# Fitting an antibody to a four-helix bundle

A tyrosine near the end of a helix stands out among the leucines, threonines and charged residues of this binding site. The target is a four-helix bundle protein from a Gemmatimonadaceae bacterium, and the binder is an antibody Fv.

Target: MADFRKLLVWQRAHEFNIRVSRVATGIRGAQYMSLRSQMARAAASIPANLVEGRRQKTDRQFATYVRISVNSSSELEYHLLTARDLGALSTREFDSLVAELEEIRRMLAGLLRTLESTAHYLAPKLEAGS

Starting binder: VH: QVQLQQSGAELVRPGTSVKISCKASGYNFTDYYLGWVKQRPGHGLEWIGDILAFVGLLNYNEKFKGKATLTADTSSSTAYMQLSSLTSEDSAVYFCATITEDGNYWGQGTTLTVSS VL: DIQMTQSSSSFSVSLGDRTTITCKASEDLEGYLAWFQQKPGNAPRLLISGASYLQTGVPSRFSGSGSGKDYTLSITSLQTEDVATYYCQQLDSGSKTFGGGTKLEIK

Computed backbone of the complex, before any changes:
């Protein structure tokens, strides 16, 4: 079994990607075609980069991919905001999607911090002097 | 104060499995790697694997894939290592360890003896 | 997995002397390396983190240096309590591999 499937943040990001894809499909209108595509692309990027990063040999290399997932989560939030402000998503749907995205982002941030373990290891004593 | 308290010594037969526990206290258990280390007499330290319970991240030394299974119970702040298909080569002292922002902490060690 | 090599398995040194222990990694660690001391019957004790950062309570006669793939632990003015086995460990990847250890003995 592929090792990335055991990663909790990947499981949540994958399920969220499927949810966003369904939401994007439900946004009707040719004027929203670019928005739907960008939403789907940003949502898929989050779990896809975790898969790629998990295969790297070092924590530093893995962290590089996790950072891409973090950045994609921010891009996705922007698209969700745009969708709400254009009337393509209800406020209720937007709030629910952003709440899950924030949970995923918290997990990504924690993973990123730990992968950069020198900072964690040295942080309490060296942050003021670094 | 950070502490890692391991389960007691085990005497087991070849071909069986054993589960060693490591109970953590004094810090946020899920936020840091908790790792497992093997030491046989006359051998050095061998890193087995670790777990970052917050995100379910598991890392294994290739030598121990299929031998060791790492789990954690976040509600009890306890990590577990199960060793399967035991042989005399698995007789060793096993340590759990963590690295936090404050330093590095080790359990007291659990002696496993695999004897027919 | 990143391989860690300690070139000497043991050294015999005199009290008060300076000694160094070396550790070579198969890949660049960018300083993500720790040094441990272990005496028989005890768990390892962390001496140095981040290649060169001395841990609280560790005597100043211990120091670490190095970069890239090559790292050293130095002990100046060796004391009797420094007789132990010393291990390096890489902390750059999730595999967190140890070196094979270097035992210091008194001549």
């Amino acid at each position: 079994m592929a090792d990335f499937r055991k990663l909790l943040v990947w499981q949540r990001a994958h399920e969220f990607n499927i949810r966003v894809s369904r939401v994007a499909t439900g946004i009707r209108g040719a004027q929203y075609m670019s928005l739907r595509s960008q939403m789907a692309r940003a949502a898929a990027s989050i779990p896809a980069n975790l898969v790629e990063g998990r295969r790297q040999k070092t924590d530093r290399q893995f962290a590089t991919y996790v950072r891409i997932s973090v950045n994609s989560s921010s891009e996705l939030e922007y698209h969700l905001l745009t969708a709400r402000d254009l009337g393509a998503l209800s406020t209720r749907e937007f709030d629910s999607l952003v709440a899950e995205l924030e949970e995923i982002r918290r997990m990504l941030a924690g993973l990123l911090r730990t992968l950069e373990s020198t900072a964690h290891y040295l942080a309490p004593k060296l942050e003021a002097g670094s | 104060q950070v502490q890692l308290q391991q389960s007691g010594a085990e005497l087991v037969r070849p071909g069986t499995s054993v589960k060693i526990s490591c109970k953590a206290s004094g810090y946020n258990f899920t936020d840091y790697y908790l790792g497992w280390v093997k030491q046989r007499p006359g051998h050095g330290l061998e890193w087995i694997g670790d777990i970052l319970a917050f995100v379910g991240l598991l890392n294994y030394n290739e030598k121990f894939k299929g031998k060791a299974t790492l789990t954690a119970d976040t509600s009890s702040s306890t990590a577990y290592m199960q060793l399967s298909s035991l042989t005399s080569e698995d007789s060793a002292v096993y340590f759990c360890a963590t690295i936090t922002e404050d330093g590095n902490y080790w359990g007291q060690g659990t002696t496993l003896t695999v004897s027919s | 997995d990143i391989q860690m090599t300690q070139s000497s398995s043991s050294f015999s040194v005199s009290l008060g002397d300076r000694t160094t222990i070396t550790c070579k990694a198969s890949e660049d660690l960018e300083g993500y390396l720790a040094w441990f001391q272990q005496k028989p019957g005890n768990a390892p004790r962390l001496l140095i983190s981040g290649a060169s950062y001395l841990q609280t309570g560790v005597p100043s006669r211990f120091s670490g240096s190095g970069s890239g793939k090559d790292y050293t632990l130095s002990i100046t003015s060796l004391q009797t309590e420094d007789v132990a086995t010393y291990y390096c460990q890489q902390l750059d990847s999730g595999s967190k591999t140890f070196g094979g250890g270097t035992k210091l003995e008194i001549k």

All structures, and all verdicts on whether binding rises, falls or holds, are computed rather than measured. Numbering is sequential along each chain, and numbered residues without a heavy-chain or light-chain label are the target's. Each candidate modifies the template, the best design so far.

## Candidate 1

Heavy-chain E to Y at position 101 accompanies light-chain Y to T at 53 and L to Y at 91. Only the glutamate touches the target, grazing Y121. Is this variant predicted to bind less well than the starting template?

Yes, less well. Light-chain Y91 rests on L122 and hydrogen-bonds to its backbone, while light-chain L46 loses Y121. These contacts do not clearly explain the decline.

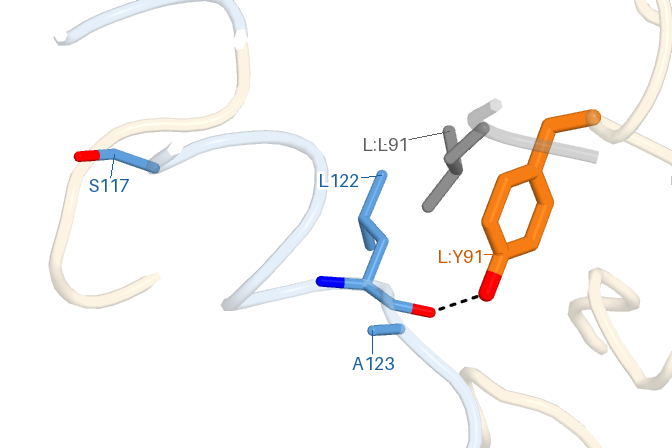
Light-chain L to Y at position 91, old side chain gray and new orange, with target S117, L122 and A123 in blue. In every panel, a dashed line is a polar contact in that particular model; the text counts only contacts that most of the models share.

## Candidate 2

Heavy-chain A to G at position 53 and G to N at 56 join light-chain K to R at 96. The alanine brushes L8, the glycine skims K6 through L8, and the lysine has no steady partner. Should we expect a better binder?

Yes, it is predicted better and becomes the template. Heavy-chain N56 hydrogen-bonds to the K6 backbone and lies against L8, while light-chain R96 forms a salt bridge with D59. Either addition could account for the gain.

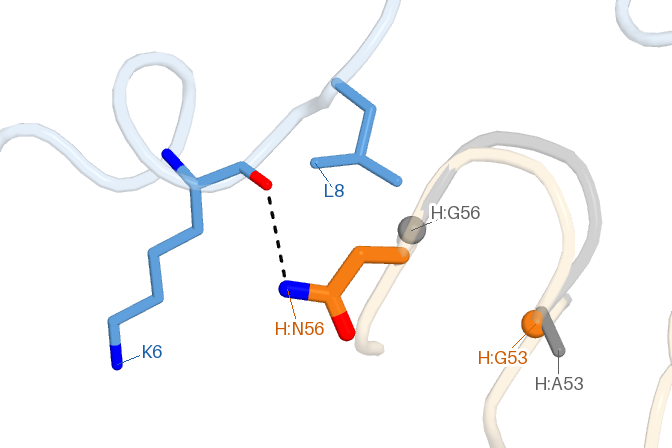
Heavy-chain G to N at position 56 and A to G at 53, with target K6 and L8.

## Candidate 3

Heavy-chain F to Y at position 54 comes with light-chain G to D at 94 and R to L at 96. The phenylalanine covers M107, G110 and L111, the glycine grazes K57, and the arginine pairs with D59. True or false: predicted binding falls below the template's.

True. The binder shifts, the new tyrosine misses L111, and leucine cannot supply the D59 salt bridge, a plausible cost.

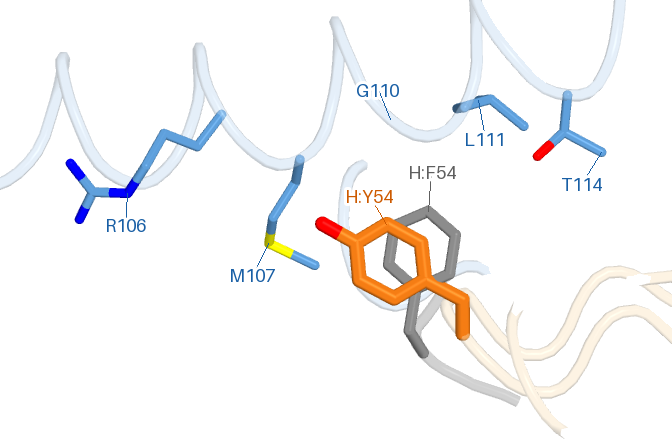
Heavy-chain F to Y at position 54, with target M107, G110 and L111.

## Candidate 4

Heavy-chain D to N at position 102 alters a residue without steady contacts, and light-chain S to A at 49 alters one resting on Y121. Is this predicted to be the better binder?

No, it is comparable, and the template stays. Alanine only brushes Y121, suggesting the serine's contact contributes little.

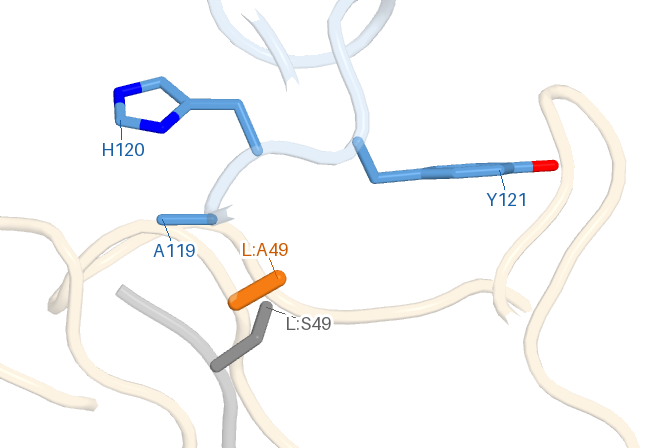
Light-chain S to A at position 49, with target A119, H120 and Y121.

## Candidate 5

Heavy-chain F to T at position 54 accompanies light-chain E to F at 30 and A to I at 34. The original phenylalanine meets M107, G110 and L111, the glutamate pairs with R60, and the alanine lacks steady contacts. Is modelled binding weaker than the template's?

Yes, weaker. The binder moves, threonine only skims L8 and M107, and the glutamate's salt bridge disappears. Both reduced packing and lost charge pairing may contribute.

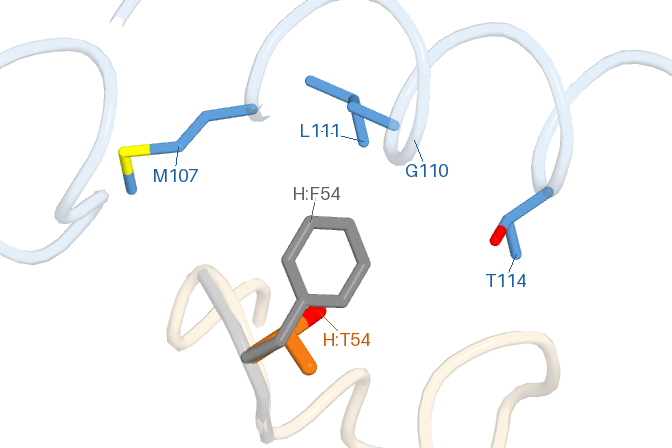
Heavy-chain F to T at position 54, with target M107, G110 and L111.

## Candidate 6

Heavy-chain F to L at position 54 replaces the ring on M107, G110 and L111, and light-chain G to I at 94 replaces the glycine grazing K57. Would you expect this version to outdo the template?

It does in the prediction, and becomes the template. The binder shifts, with leucine on G110 and heavy-chain V55 reaching L111. Light-chain I94 lies against K57 and T58 and forms a backbone hydrogen bond with K57. That added grip may help, though neither substitution is tested alone.

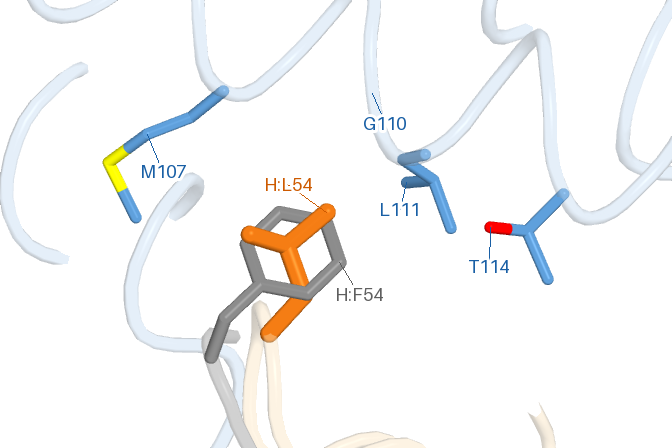
Heavy-chain F to L at position 54, with target M107, G110 and L111.

## Candidate 7

Heavy-chain L to M at position 52 joins light-chain G to E at 31. The leucine sits on T114, and the glycine skims L122 and P124. True or false: computed binding drops.

False; it is about the same, so the template stays. Methionine keeps the T114 contact, probably because it is similarly hydrophobic, and glutamate merely brushes L122.

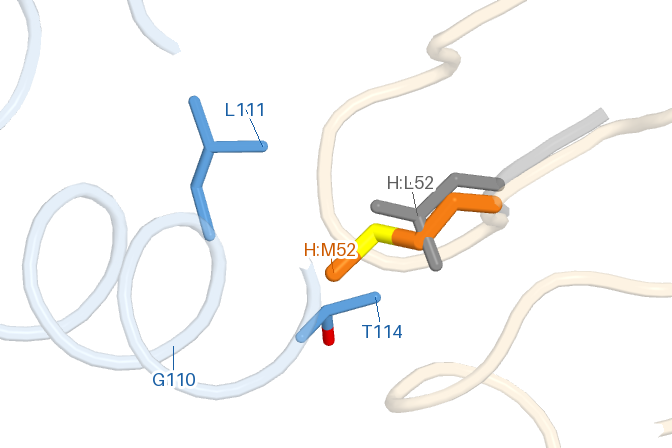
Heavy-chain L to M at position 52, with target G110, L111 and T114.

## Candidate 8

The heavy-chain substitutions are Y to M at position 32 and L to A at 57. The tyrosine grazes T114, while the leucine nestles among L7, R54 and F62. Is this variant predicted to bind better?

No, far worse. Methionine finds no steady partner, alanine scarcely reaches L7 and R54, and heavy-chain Y33 loses D59. Removing the leucine's bulk is the likelier cause.

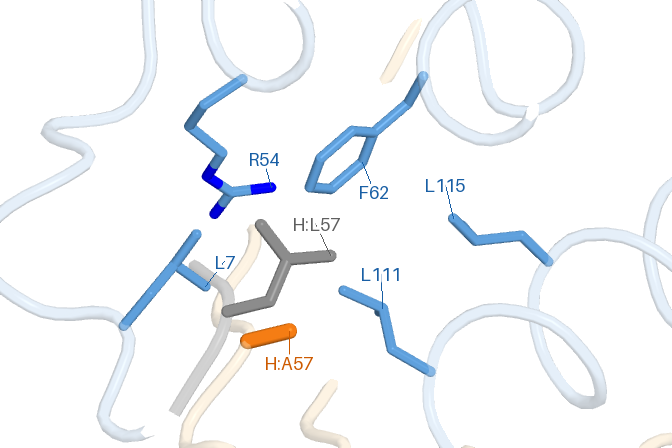
Heavy-chain L to A at position 57, with target L7, R54 and F62.

## Candidate 9

The light-chain substitutions are E to L at position 30 and Y to G at 32. The glutamate pairs with R60, and the tyrosine spans R60, L122, A123 and P124. Is weaker binding predicted?

No, binding is modelled as about equal, and the template stays. Neither new residue makes steady contact, and light-chain D92 also loses its R60 salt bridge. The contacts leave this tolerance unexplained.

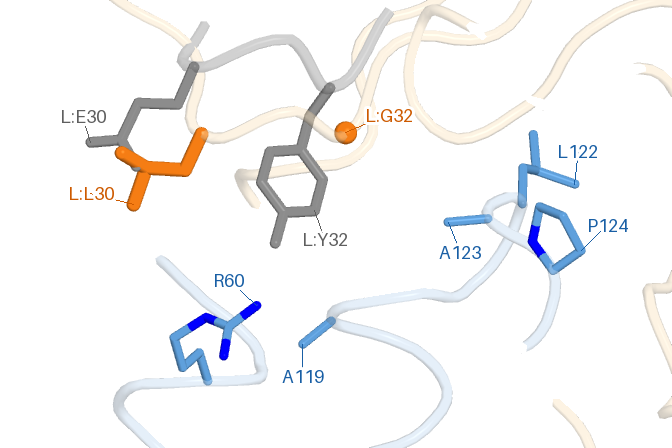
Light-chain Y to G at position 32 and E to L at 30, with target R60, L122 and P124.

## Candidate 10

The light-chain substitutions are S to R at position 49, Y to L at 53 and S to R at 93. The first serine brushes Y121, the tyrosine rests on K125, and the second serine skims K57 and T58. Does this version come out ahead in predicted binding?

Yes, and it becomes the template. Light-chain R49 lies against Y121 and hydrogen-bonds to its backbone, light-chain R93 meets K57, and leucine retains K125. The arginines' longer reach may explain the gain.

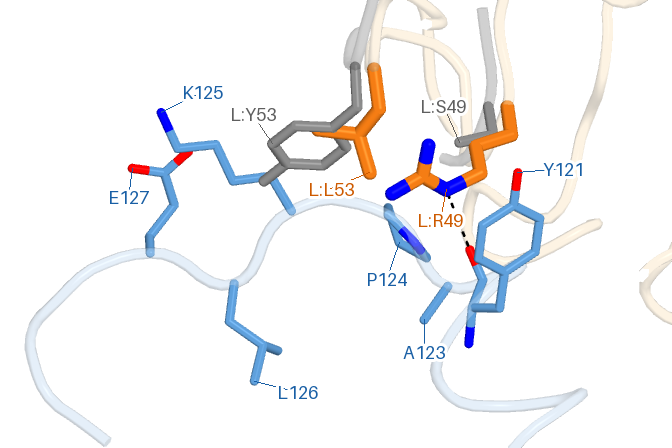
Light-chain Y to L at position 53 and S to R at 49, with target Y121 and K125.

## Candidate 11

Heavy-chain N to G at position 56 accompanies light-chain E to N at 30 and L to T at 53. The original asparagine holds the K6 backbone and touches L8, the glutamate pairs with R60, and the leucine meets K125. True or false: predicted binding no longer matches the template's.

True, it is weaker. All three replacements make only glancing contact. Since candidate 9 tolerates losing the glutamate, the other two substitutions are likelier causes.

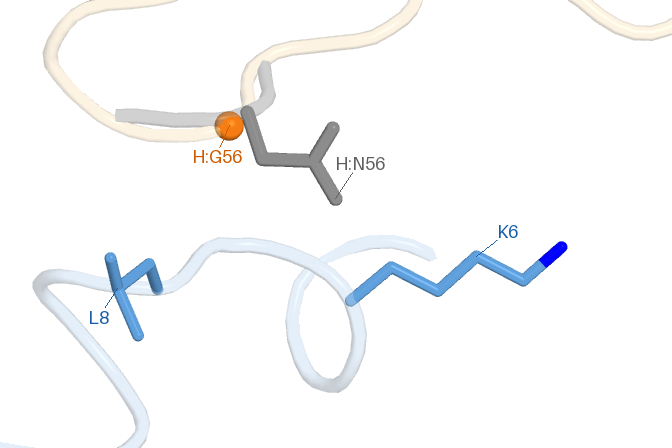
Heavy-chain N to G at position 56, with target K6 and L8.

## Candidate 12

Heavy-chain V to E at position 55 joins light-chain Y to E at 32. The valine contacts V9, M107 and L111 and shares a backbone hydrogen bond with L8; the tyrosine covers R60, A119 and L122 through P124. Is better binding predicted?

No, far worse. Heavy-chain E55 keeps the backbone bond but loses M107, while light-chain E32 forms a salt bridge with R60. Placing a charge against hydrophobic V9 and L111 probably costs most, because charged groups resist shedding water.

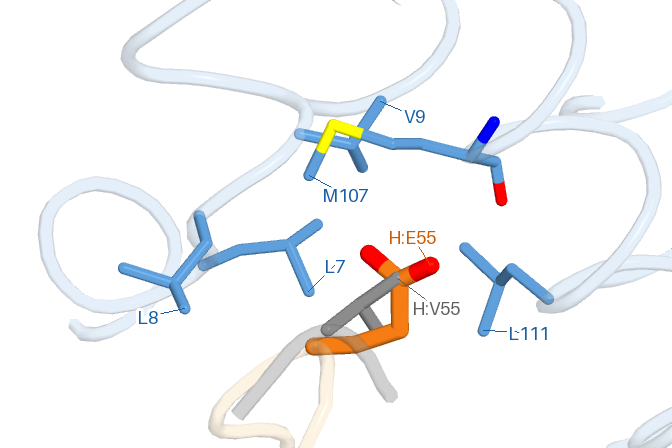
Heavy-chain V to E at position 55, with target L8, V9, M107 and L111.

## Candidate 13

Heavy-chain L to K at position 52 replaces the leucine on T114, and light-chain R to N at 96 replaces the arginine paired with D59. Is this variant expected to bind less well?

Yes, far less well. Lysine presses against L111 and T114, and asparagine has no steady partner. A charge beside nonpolar L111 and the missing salt bridge could both hurt.

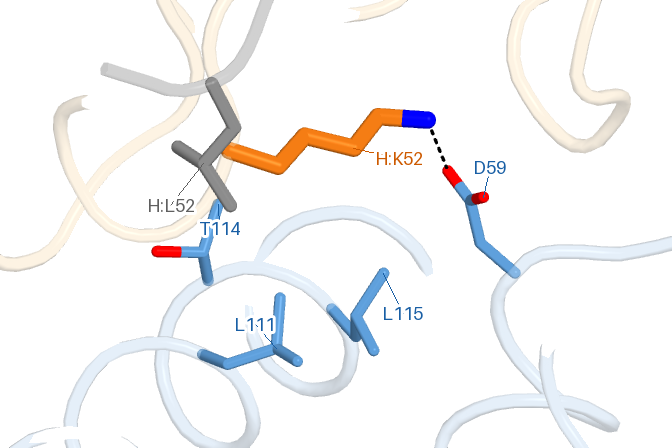
Heavy-chain L to K at position 52, with target D59, L111 and T114.

## Candidate 14

Heavy-chain Y to I at position 33 joins light-chain R to H at 49 and R to E at 96. The tyrosine hydrogen-bonds to D59 and touches T118; the arginines engage Y121 and D59, respectively. Should this version be a better binder?

No, it is predicted to be much poorer. Histidine preserves the Y121 contacts, but D59 loses both its hydrogen bond and its salt bridge, the probable cause. The new glutamate may also repel it.

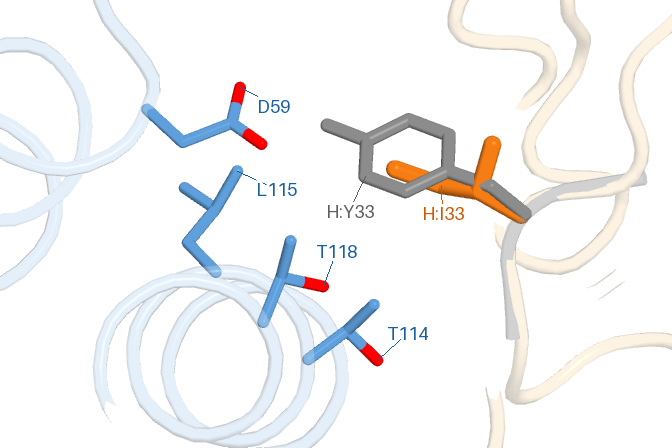
Heavy-chain Y to I at position 33, with target D59, T114 and T118.

## Candidate 15

Heavy-chain E to P at position 101 accompanies light-chain G to E at 31 and Y to Q at 32. The original glutamate rests on S117, the glycine grazes L122 and P124, and the tyrosine covers R60, A119 and L122 through P124. Is this predicted to beat the template?

No, it is predicted worse. Proline loses S117, the new glutamate lacks steady contacts, and glutamine only skims the tyrosine's patch. Candidates 7 and 9 tolerate changes at these light-chain positions, so proline's backbone constraint is a suspect.

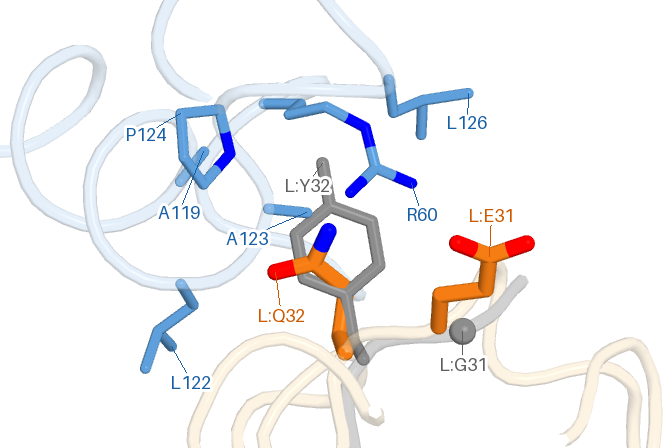
Light-chain Y to Q at position 32 and G to E at 31, with target R60, L122 and P124.

## What this target wants

Candidate 10, which also carries the substitutions of candidates 2 and 6, is the best overall and is predicted to bind far better than the starting design.

Final binder: VH: QVQLQQSGAELVRPGTSVKISCKASGYNFTDYYLGWVKQRPGHGLEWIGDILGLVNLLNYNEKFKGKATLTADTSSSTAYMQLSSLTSEDSAVYFCATITEDGNYWGQGTTLTVSS VL: DIQMTQSSSSFSVSLGDRTTITCKASEDLEGYLAWFQQKPGNAPRLLIRGASLLQTGVPSRFSGSGSGKDYTLSITSLQTEDVATYYCQQLDRISRTFGGGTKLEIK

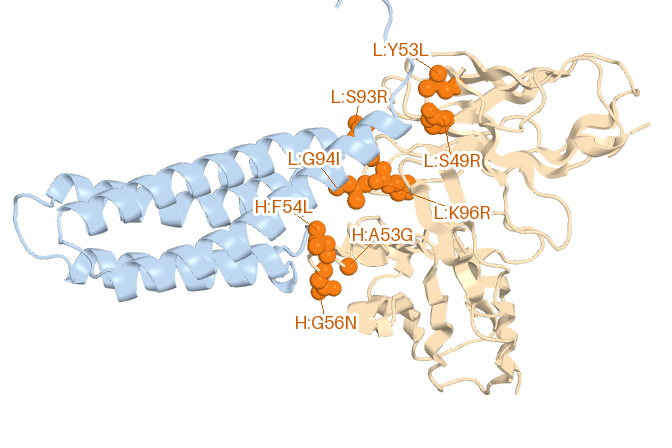
The final complex, target pale blue and binder pale orange, with side chains that differ from the start as orange spheres.

Because substitutions come in groups, individual preferences remain inferences. The predictions favor hydrophobic heavy-chain side chains: L52 (or methionine) on T114, heavy-chain L54 on G110, heavy-chain V55 against V9, M107 and L111, and heavy-chain L57 among L7, R54 and F62. They favor engaging D59 with both heavy-chain Y33 and positively charged light-chain R96. They also favor packing combined with hydrogen bonds to the target's backbone, as supplied by heavy-chain N56, light-chain I94 and light-chain R49. Contacts around R60 appear more dispensable.

The predictions argue against charges at heavy-chain positions 52 and 55, a small side chain at heavy-chain position 57, and stripping D59 of its partners.